# Antibody Fv design against an actinomycete SH3 domain-containing protein

The binder covers a surface of strands and loops, with a short helical stretch, on an SH3 domain-containing protein from Actinomycetes. Acidic and basic side chains share this surface with several aromatic ones. The binder is an antibody Fv, made of a heavy and a light variable domain. All structures and binding outcomes here come from computer prediction, and none is measured.

Target sequence: MFVLTCDHQIPNRPPLRVEVDDEVVVEHRTSDWPEFVFVTAYKGSGWVPARHLAIDGNTATVIRPYDTTELAARVGERVERIHNDAQSGWSWCRNDRGEEGWVPNRSLDQLN

Starting design: VH: QVQLQQSGAELVKPGASVKLSCKASGYTFTSYSIHWVKQRPGQGLEWIGEIKPRRGKTNYNQIFEGKATLTVDKSSTTAYLQLSSLTSEDSAVYYCARNSFITDIMEYWGQGTSVTVSS VL: DIVMTQSPSSLTVTAGEKVTMTCKSSQSLFDDFYGEDLLTWYQQIPGQPPKLLIYWASNRYSGVPDRFTGSGSGTDFTLTISSVQAEDLAVYYCQNDLDKKATFGVGTKLELK

Computed backbone of the complex, before any changes:
């Protein structure tokens, strides 16, 4: 069980789910998260870890699936951590309402 | 809450076909795969295949090719397993299960549908 | 195809005993991308569907009691129940999640005296 040490606000952008062999356009954007690239697919856009992609110039093929859904949460809120993606610095979490999504590891602290 | 509600028990004759349903609720249907698993009485679990609802893409266990057909109806959030040319070896409980977010871990299971093939 | 071999086929124990069962795969289940062994354990209580117990060798699923421990790596995996309870009467299945074909072991049946 983990607790939020600061609020996590989510983007207004709708979530994007990509699957293996999907083709996306890679846009070069500056972010605080160097492991991520911004991609555009026919169904939407979002930040995807670069290691999930085989990038060739301005396009990429998805080699591992990803879902950009983030979990909104406030400081002091408790969540279950389901998967820690240490390379990206985010964890896929579930709250007590059954909602799931990514939370930055820097916003989580383990409860004993 | 994620729920997978399976159709009721089937009693069928050899040589016939049957179509089993798995109604999904409590999540975005097109975001997760549905797996099907066979269990004969007193036996272990046998993976039949999976279907990805968004495009209807299937992946079958080779031993069920020609026996099983997986389909979905996105408008009713329902997955289907059709079994053809039924024999007594097809008598089993059939489960549907939803995977975990990006892996094939079977996180949620339906209650199972019993199929009995009798002459 | 990856073959999953479980042993023993059955165990009969007294409540409160420690139980260990094994699952061996014909090839390594380690996935370099996730840095994890893609081995999952399910519990099936008689008359019920299977339930997710342990995922990726050692991760306890939500609501699973901490008497259940998954361990091992590569090709050799172990499920341990530190103090068996009456409600643990079930068949335990391992499954590989590596080759996209969801191969199950034949199961280990746990019985209580």
């Amino acid at each position: 069980m983990f607790v939020l040490t600061c609020d996590h606000q989510i983007p207004n952008r709708p979530p994007l789910r990509v699957e293996v062999d999907d083709e996306v356009v890679v846009e070069h954007r500056t972010s605080d998260w160097p492991e991520f690239v911004f991609v555009t697919a026919y169904k939407g856009s979002g930040w995807v870890p670069a290691r999930h992609l085989a990038i060739d110039g301005n396009t990429a093929t998805v080699i591992r699936p990803y879902d950009t859904t983030e979990l909104a949460a406030r400081v002091g809120e408790r969540v279950e951590r389901i998967h820690n993606d240490a390379q990206s610095g985010w964890s896929w979490c579930r709250n007590d309402r059954g909602e799931e999504g990514w939370v930055p590891n820097r916003s989580l602290d383990q409860l004993n | 809450q994620v729920q997978l509600q399976q159709s009721g028990a089937e009693l069928v004759k050899p040589g016939a076909s049957v179509k089993l349903s798995c109604k999904a609720s409590g999540y975005t249907f097109t975001s997760y795969s549905i797996h099907w698993v066979k269990q004969r009485p007193g036996q272990g679990l046998e993976w039949i295949g999976e279907i990805k609802p968004r495009r209807g893409k299937t992946n079958y266990n080779q031993i069920f090719e020609g026996k099983a057909t997986l389909t979905v109806d996105k408008s009713s959030t329902t997955a289907y397993l059709q079994l053809s040319s039924l024999t007594s070896e097809d008598s089993a409980v059939y489960y549907c299960a939803r995977n975990s977010f990006i892996t094939d871990i079977m996180e949620y299971w339906g209650q199972g549908t019993s199929v009995t093939v009798s002459s | 195809d990856i073959v999953m071999t479980q042993s023993p086929s059955s165990l009969t124990v007294t409540a409160g005993e420690k139980v260990t069962m094994t699952c061996k795969s014909s090839q390594s289940l380690f996935d370099d991308f996730y840095g994890e062994d893609l081995l999952t354990w399910y519990q099936q209580i008689p008359g019920q569907p299977p339930k997710l117990l342990i995922y990726w060798a050692s991760n306890r699923y939500s609501g699973v009691p901490d008497r259940f421990t998954g361990s091992g790596s590569g090709t050799d995996f172990t499920l341990t129940i530190s103090s068996v309870q009456a409600e643990d009467l079930a068949v335990y299945y391992c499954q590989n999640d590596l080759d996209k074909k969801a191969t199950f072991g034949v199961g280990t049946k746990l019985e209580l005296k």

Residues are numbered sequentially along each chain, without a standard antibody scheme. In the starting model, heavy Ser31 meets target Arg17, and heavy Arg54 and Arg55 face target Glu19 and Asp22. CDR-H3 lies against target Pro65, His83 and Trp92, while CDR-L1 covers target Arg51, His52 and Arg64.

Each trial applies script-chosen substitutions to the running best, initially the starting design, and is compared with it.

## Trial 1: light D31E + light Y55V

Light D31E + light Y55V is a predicted regression from the running best. In CDR-L1, Glu31 keeps the salt bridge that Asp31 makes with target Arg64. Light Tyr55, a framework residue, hydrogen bonds to the backbone of target Ile82, whereas the short, nonpolar valine finds no lasting contact.

Elsewhere, light Tyr61 gains a hydrogen bond to target Arg94, and heavy Arg54 loses its salt bridge to target Glu19. Losing the Tyr55 bond is a plausible cost, though the paired substitutions cannot be separated. Neither is kept.

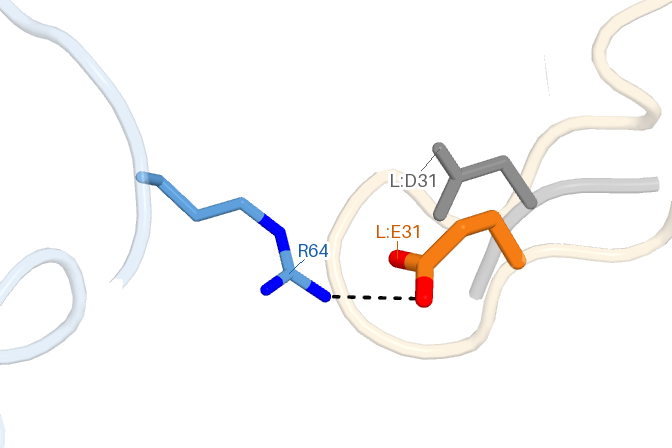
Light D31E beside target Arg64, with the old side chain in gray, the new one in orange and target residues in blue. Only one of the repeated predictions is pictured each time, with dashes for its possible hydrogen bonds; a bond that most other predictions lack is treated as absent in the text.

## Trial 2: heavy F101M + light D31V

Heavy F101M + light D31V leaves the predicted hold on the target far looser. Beforehand, heavy Phe101 in CDR-H3 rests against target His83 and Trp92 and makes a backbone hydrogen bond to target Arg17, while light Asp31 pairs with target Arg64.

The variant cannot be placed reliably, so its contacts are unknown. Methionine gives up a flat ring and valine gives up a charge, and either could matter. Both are dropped.

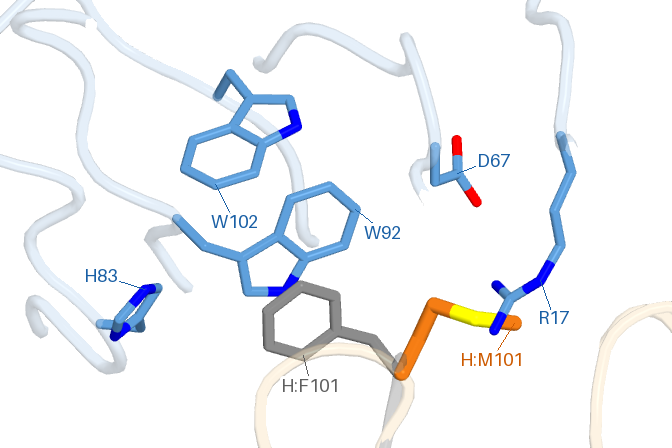
Heavy F101M, laid onto the earlier design's pose, with target Arg17, His83 and Trp92.

## Trial 3: heavy S31E + heavy I102R

The computed outcome of heavy S31E + heavy I102R is a large loss of engagement. Ser31 in CDR-H1 lies against target Arg17 and forms a backbone hydrogen bond with it, and Ile102 in CDR-H3 touches target Pro65.

No trustworthy pose emerges after the change. Putting a long, charged arginine at a nonpolar contact may be costly, but the new glutamate could also contribute. The starting design remains the running best.

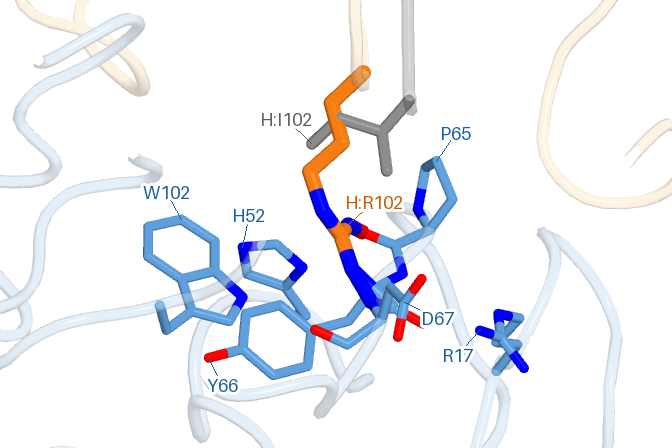
Heavy I102R with target Pro65, Tyr66, Asp67 and Trp102.

## Trial 4: heavy R55K + heavy I102P

The heavy R55K + heavy I102P variant is predicted to bind more strongly than the running best. Lys55 in CDR-H2 preserves the arginine's salt bridge to target Asp22. Where Ile102 touches target Pro65, the new proline sits against target His83 and Trp92. Heavy Lys57 also gains a salt bridge to target Asp21, and light Tyr55 now leans on target Ile82.

Proline restricts the backbone and fits well against aromatic rings, so it may settle CDR-H3 in a useful shape. The credit belongs to the pair, and both substitutions are carried forward.

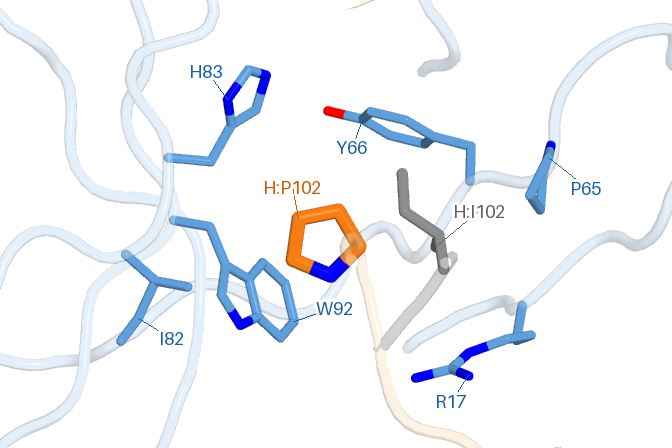
Heavy I102P with target Pro65, His83 and Trp92.

## Trial 5: heavy T103I

Heavy T103I is a predicted improvement on the running best. Thr103 in CDR-H3 has no persistent contact with the target, while isoleucine reaches target Ile82. Heavy Arg54 stops touching target Lys43, and light Tyr55 gives up its packing against target Ile82.

Isoleucine keeps threonine's branched shape but is larger and lacks the hydroxyl, which probably suits this partly nonpolar patch. As the only substitution, it accounts for the gain and joins the running best.

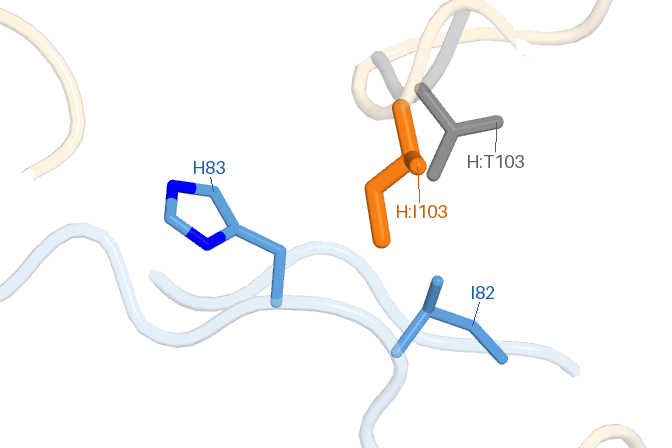
Heavy T103I with target Ile82 and His83.

## Trial 6: heavy S31F + heavy E107D

Heavy S31F + heavy E107D loosens the modelled hold on the target. Phe31 keeps the serine's backbone hydrogen bond to target Arg17 and spreads over target Pro15, Leu16, Arg17 and Asp67. In CDR-H3, Glu107 forms a salt bridge with target Arg94 despite lying near the like-charged target Glu100, but Asp107 holds no stable contact. Heavy Arg54 also loses its bridge to target Glu19.

Aspartate is one methylene shorter and may simply fall short of the arginine. The added packing does not make the pair favorable, and both are discarded.

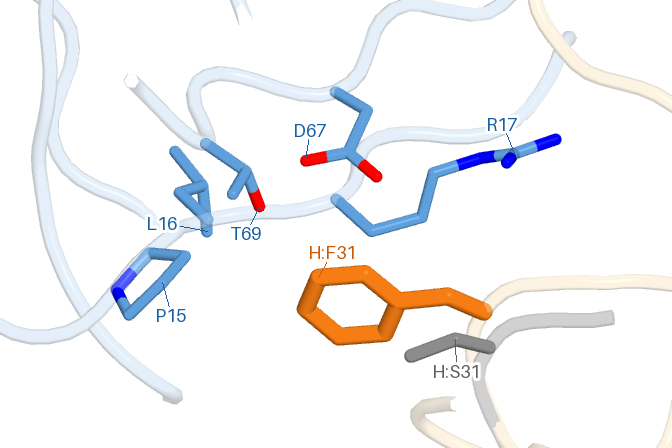
Heavy S31F with target Pro15, Leu16, Arg17 and Asp67.

## Trial 7: heavy S31Y + light D97N

For heavy S31Y + light D97N, the predicted outcome is better engagement. Heavy Tyr31 retains the backbone hydrogen bond to target Arg17 and adds packing against it, a contact the serine lacks in the running best. Light position 97, in CDR-L3, stays clear of the target as either aspartate or asparagine. Heavy Arg54 comes to rest on target Tyr42.

An aromatic ring is a good partner for arginine, making tyrosine the more visible explanation. An indirect effect of removing the light chain charge remains possible. Both are carried forward.

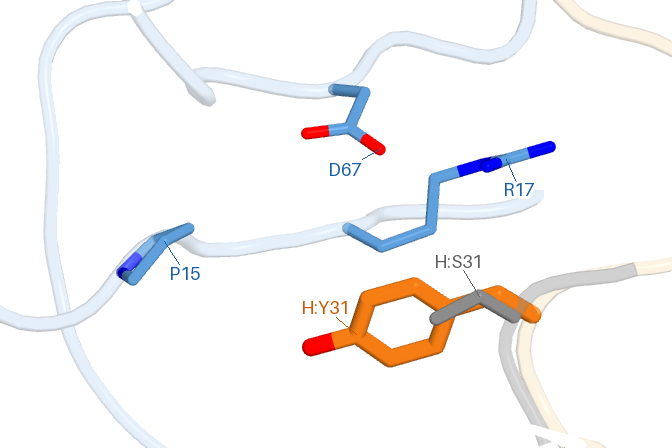
Heavy S31Y with target Pro15, Arg17 and Asp67.

## Trial 8: heavy P102L + light Y61F

Binding of the heavy P102L + light Y61F variant is expected to be weaker than that of the running best. Pro102 lies on target His83 and Trp92, whereas leucine contacts target Tyr66, Trp92 and Trp102. Its neighbor, heavy Phe101, loses its packing on both tryptophans and its backbone hydrogen bond to target Trp92, and picks up target Pro65. Light residue 61, in CDR-L2, only grazes target Arg94 with either ring.

Leucine appears to take space that Phe101 otherwise uses, although the light substitution is not ruled out. Neither is retained.

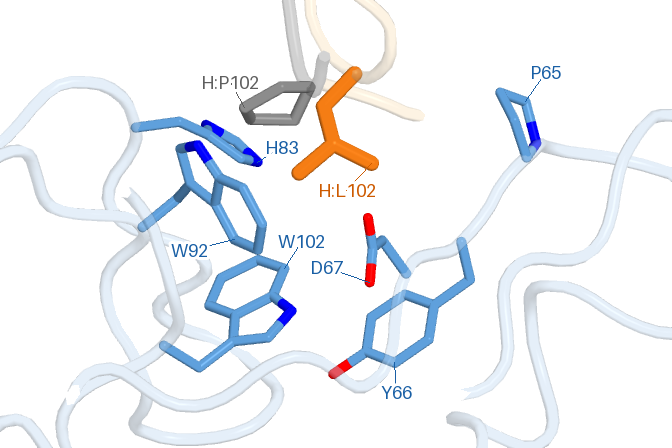
Heavy P102L with target Tyr66, His83, Trp92 and Trp102.

## Trial 9: light F33H

Light F33H is a regression from the running best in the prediction. Phe33 in CDR-L1 nestles against target Arg51, His52 and Arg64, with a backbone hydrogen bond to Arg51. Histidine touches the same residues but trades that bond for one to target His52. Heavy Arg54 leaves target Tyr42, and light Ser62 loses a hydrogen bond to target Arg94.

A nonpolar ring may suit this basic patch better than a polar one, even when the latter offers a new bond. Phe33 stays.

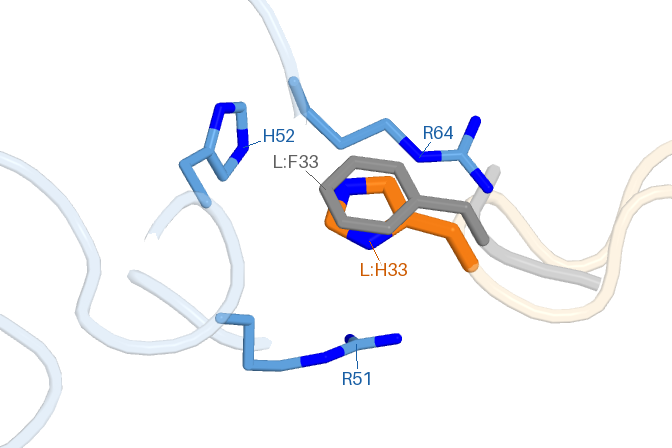
Light F33H with target Arg51, His52 and Arg64.

## Trial 10: heavy Y31E + heavy R54Y

With heavy Y31E + heavy R54Y, the predicted hold is looser. Glu31 keeps the backbone bond to target Arg17, but loses the ring's packing and brings a negative charge near target Asp67. In CDR-H2, Tyr54 touches target Tyr42 and Lys43 but cannot replace the arginine's salt bridges to target Glu19 and Asp22. Heavy Lys52 picks up target Glu19, while heavy Lys55 loses target Asp22.

Both substitutions make the binder less positive near acidic target residues, a likely reason for the decline. Both are set aside.

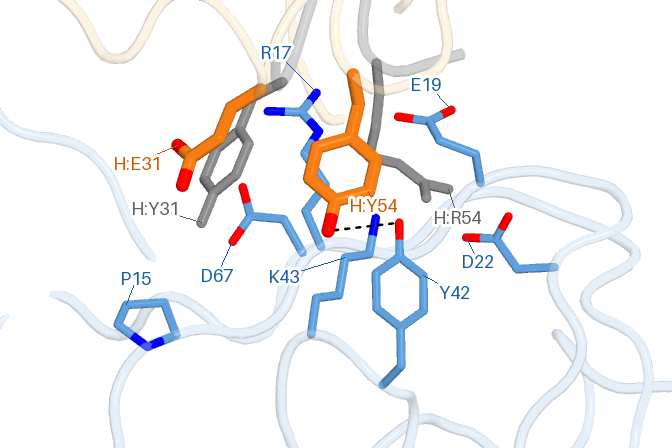
Heavy R54Y and heavy Y31E with target Arg17, Glu19, Asp22, Tyr42, Lys43 and Asp67.

## Trial 11: light Y55N

The modelled result of light Y55N is a loss of engagement. The tyrosine's hydrogen bond to the backbone of target Ile82 disappears, and asparagine makes no regular contact. The effects reach the heavy chain: Phe101 loses its backbone bond to target Trp92, Pro102 its packing on that residue, and Arg54 its contact with target Tyr42.

Asparagine can form hydrogen bonds but, like valine earlier, is probably too short here. This framework tyrosine may also support CDR-H3, and it is retained.

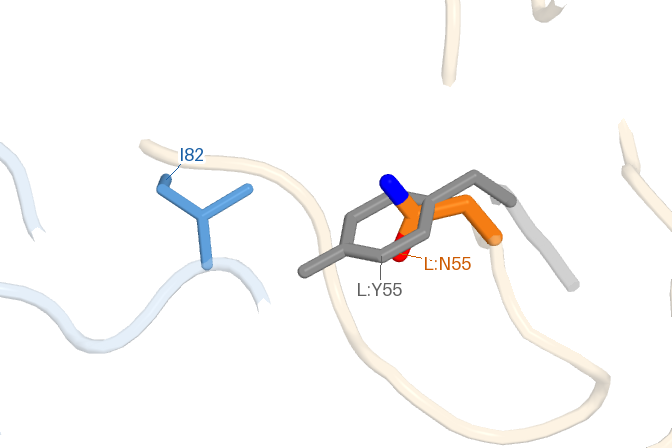
Light Y55N with target Ile82.

## Trial 12: heavy K52N + heavy F101V

The heavy K52N + heavy F101V variant is computed to bind far more weakly. In CDR-H2, Asn52 hydrogen bonds to target Glu19, which the lysine only brushes. Phe101 in the running best fits among target Arg17, Tyr66, Asp67, Trp92 and Trp102, with a backbone bond to Trp92. Valine keeps only the Asp67 contact. Heavy Pro102 gains target Trp102, and heavy Arg54 loses target Tyr42.

The likeliest cause is that valine leaves this aromatic pocket underfilled, though the lysine's charge is lost too. Neither substitution is kept.

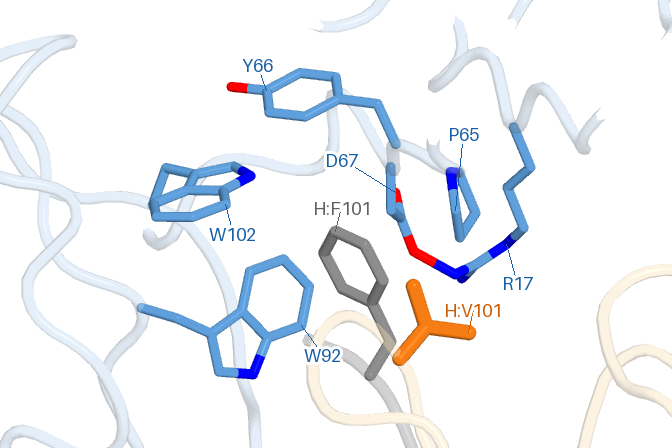
Heavy F101V with target Arg17, Tyr66, Asp67, Trp92 and Trp102.

## Trial 13: heavy F101Q + light D31Y

Heavy F101Q + light D31Y is a large predicted regression. It removes both the heavy chain ring lodged among target Tyr66, Trp92 and Trp102 and the light chain charge that pairs with target Arg64.

The pose is too uncertain to show new contacts. Polar glutamine seems ill suited to the pocket, and tyrosine cannot form a salt bridge, but their shares of the loss are unknown. The running best is unchanged.

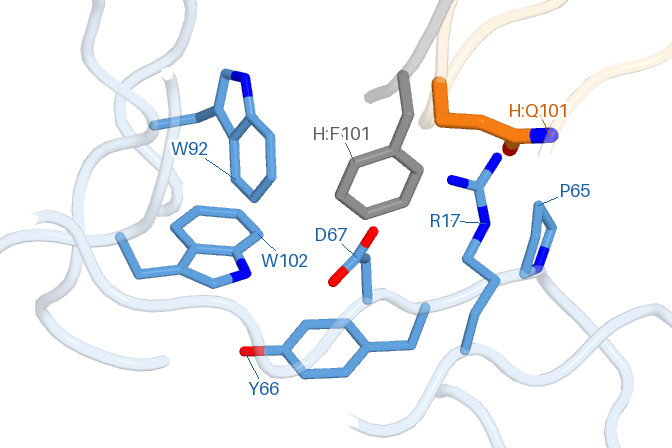
Heavy F101Q, laid onto the earlier design's pose, with target Tyr66, Trp92 and Trp102.

## Trial 14: heavy Y31F + heavy F101M

Heavy Y31F + heavy F101M leaves the expected hold much looser. Phe31 preserves the tyrosine's contacts with target Arg17 and adds target Pro15 and Leu16. Met101 keeps the backbone bond to target Trp92, still touches target Arg17 and Tyr66, and adds target Pro65. However, it loses the packing on target Asp67, Trp92 and Trp102. Heavy Arg54 again leaves target Tyr42.

This suggests that the pocket needs a ring as well as nonpolar bulk, although the missing hydroxyl at heavy position 31 could contribute. Both are dropped.

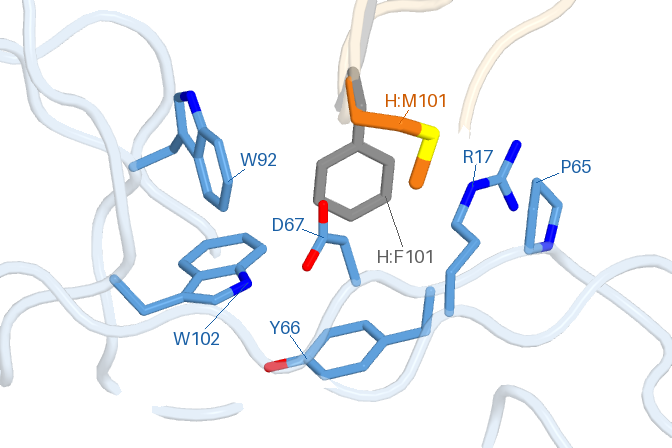
Heavy F101M with target Arg17, Pro65, Tyr66, Trp92 and Trp102.

## Trial 15: light F33Y

The predicted effect of light F33Y on engagement is a loss. Tyrosine lies against target Arg51, His52 and Arg64 just as phenylalanine does. It hydrogen bonds to target Arg51 and His52, in place of the earlier backbone bond to Arg51.

These contacts do not readily explain the decline. As with histidine, partly burying a polar group may cost more than its bonds return. Phe33 remains.

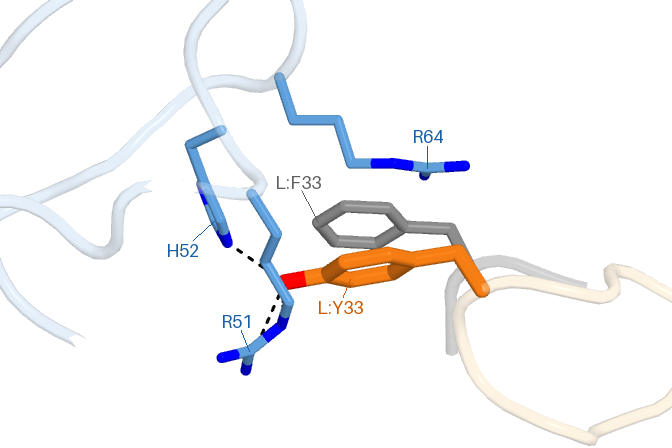
Light F33Y with target Arg51, His52 and Arg64.

## Trial 16: heavy I103F

The heavy I103F variant has weaker predicted binding than the running best. Ile103 now rests against target His83, but phenylalanine finds no consistent contact. Heavy Phe101 loses its backbone bond to target Trp92, and light Ser62 its bond to target Arg94.

The larger ring may fit poorly and disturb the loop, so isoleucine is kept.

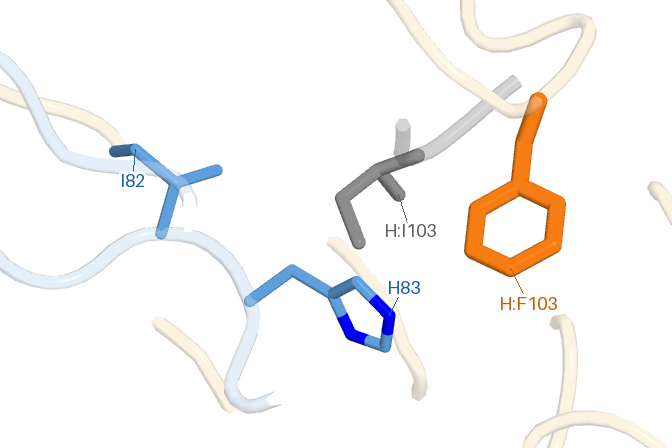
Heavy I103F with target Ile82 and His83.

## The best design

The best design overall comes from trial 7 and combines heavy S31Y + R55K + I102P + T103I with light D97N. Its predicted binding is far better than that of the starting design, and its interface is modelled with confidence.

Final design: VH: QVQLQQSGAELVKPGASVKLSCKASGYTFTYYSIHWVKQRPGQGLEWIGEIKPRKGKTNYNQIFEGKATLTVDKSSTTAYLQLSSLTSEDSAVYYCARNSFPIDIMEYWGQGTSVTVSS VL: DIVMTQSPSSLTVTAGEKVTMTCKSSQSLFDDFYGEDLLTWYQQIPGQPPKLLIYWASNRYSGVPDRFTGSGSGTDFTLTISSVQAEDLAVYYCQNNLDKKATFGVGTKLELK

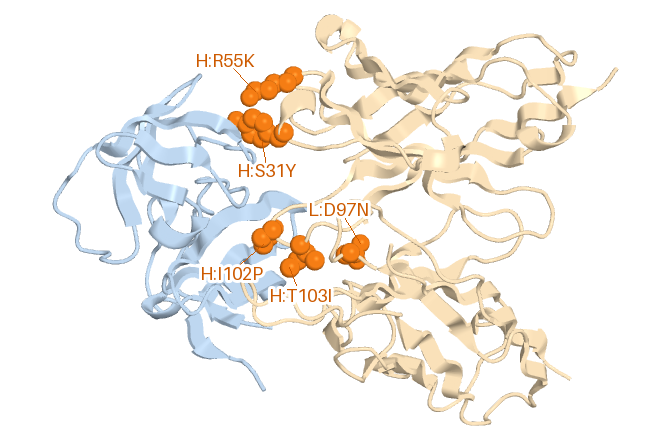
The whole final complex, with the target in pale blue, the binder in pale orange and side chains that differ from the start as orange spheres.

## What this target wants from a binder

The predictions favor an interface centered on CDR-H3, with heavy Phe101 in the pocket formed by target Arg17, Tyr66, Asp67, Trp92 and Trp102. Every variant replacing it fares far worse, although each also carries another substitution. Beside it, they favor a compact proline at heavy 102 against target His83 and Trp92, and a branched aliphatic isoleucine at heavy 103 near target Ile82 and His83.

Around this center, the best model matches charges. Heavy Arg54, Lys55 and Lys57 meet target Glu19, Asp21 and Asp22. Light Asp31 pairs with target Arg64, and heavy Glu107 reaches target Arg94. Rings complete the interface: heavy Tyr31 on target Arg17, light Phe33 against target Arg51, His52 and Arg64, light Tyr55 bonded to the backbone of target Ile82, and light Trp56 on target His83.

Single substitutions argue against polar rings at light 33, a short side chain at light 55 and a bulky ring at heavy 103. Paired substitutions add caution about nonaromatic residues at heavy 101, leucine or arginine at heavy 102, glutamate at heavy 31, and removing or shortening the side chains that form salt bridges. An added contact is not enough for a predicted gain, and the favored designs keep the Phe101 packing and the surrounding charge pairs intact.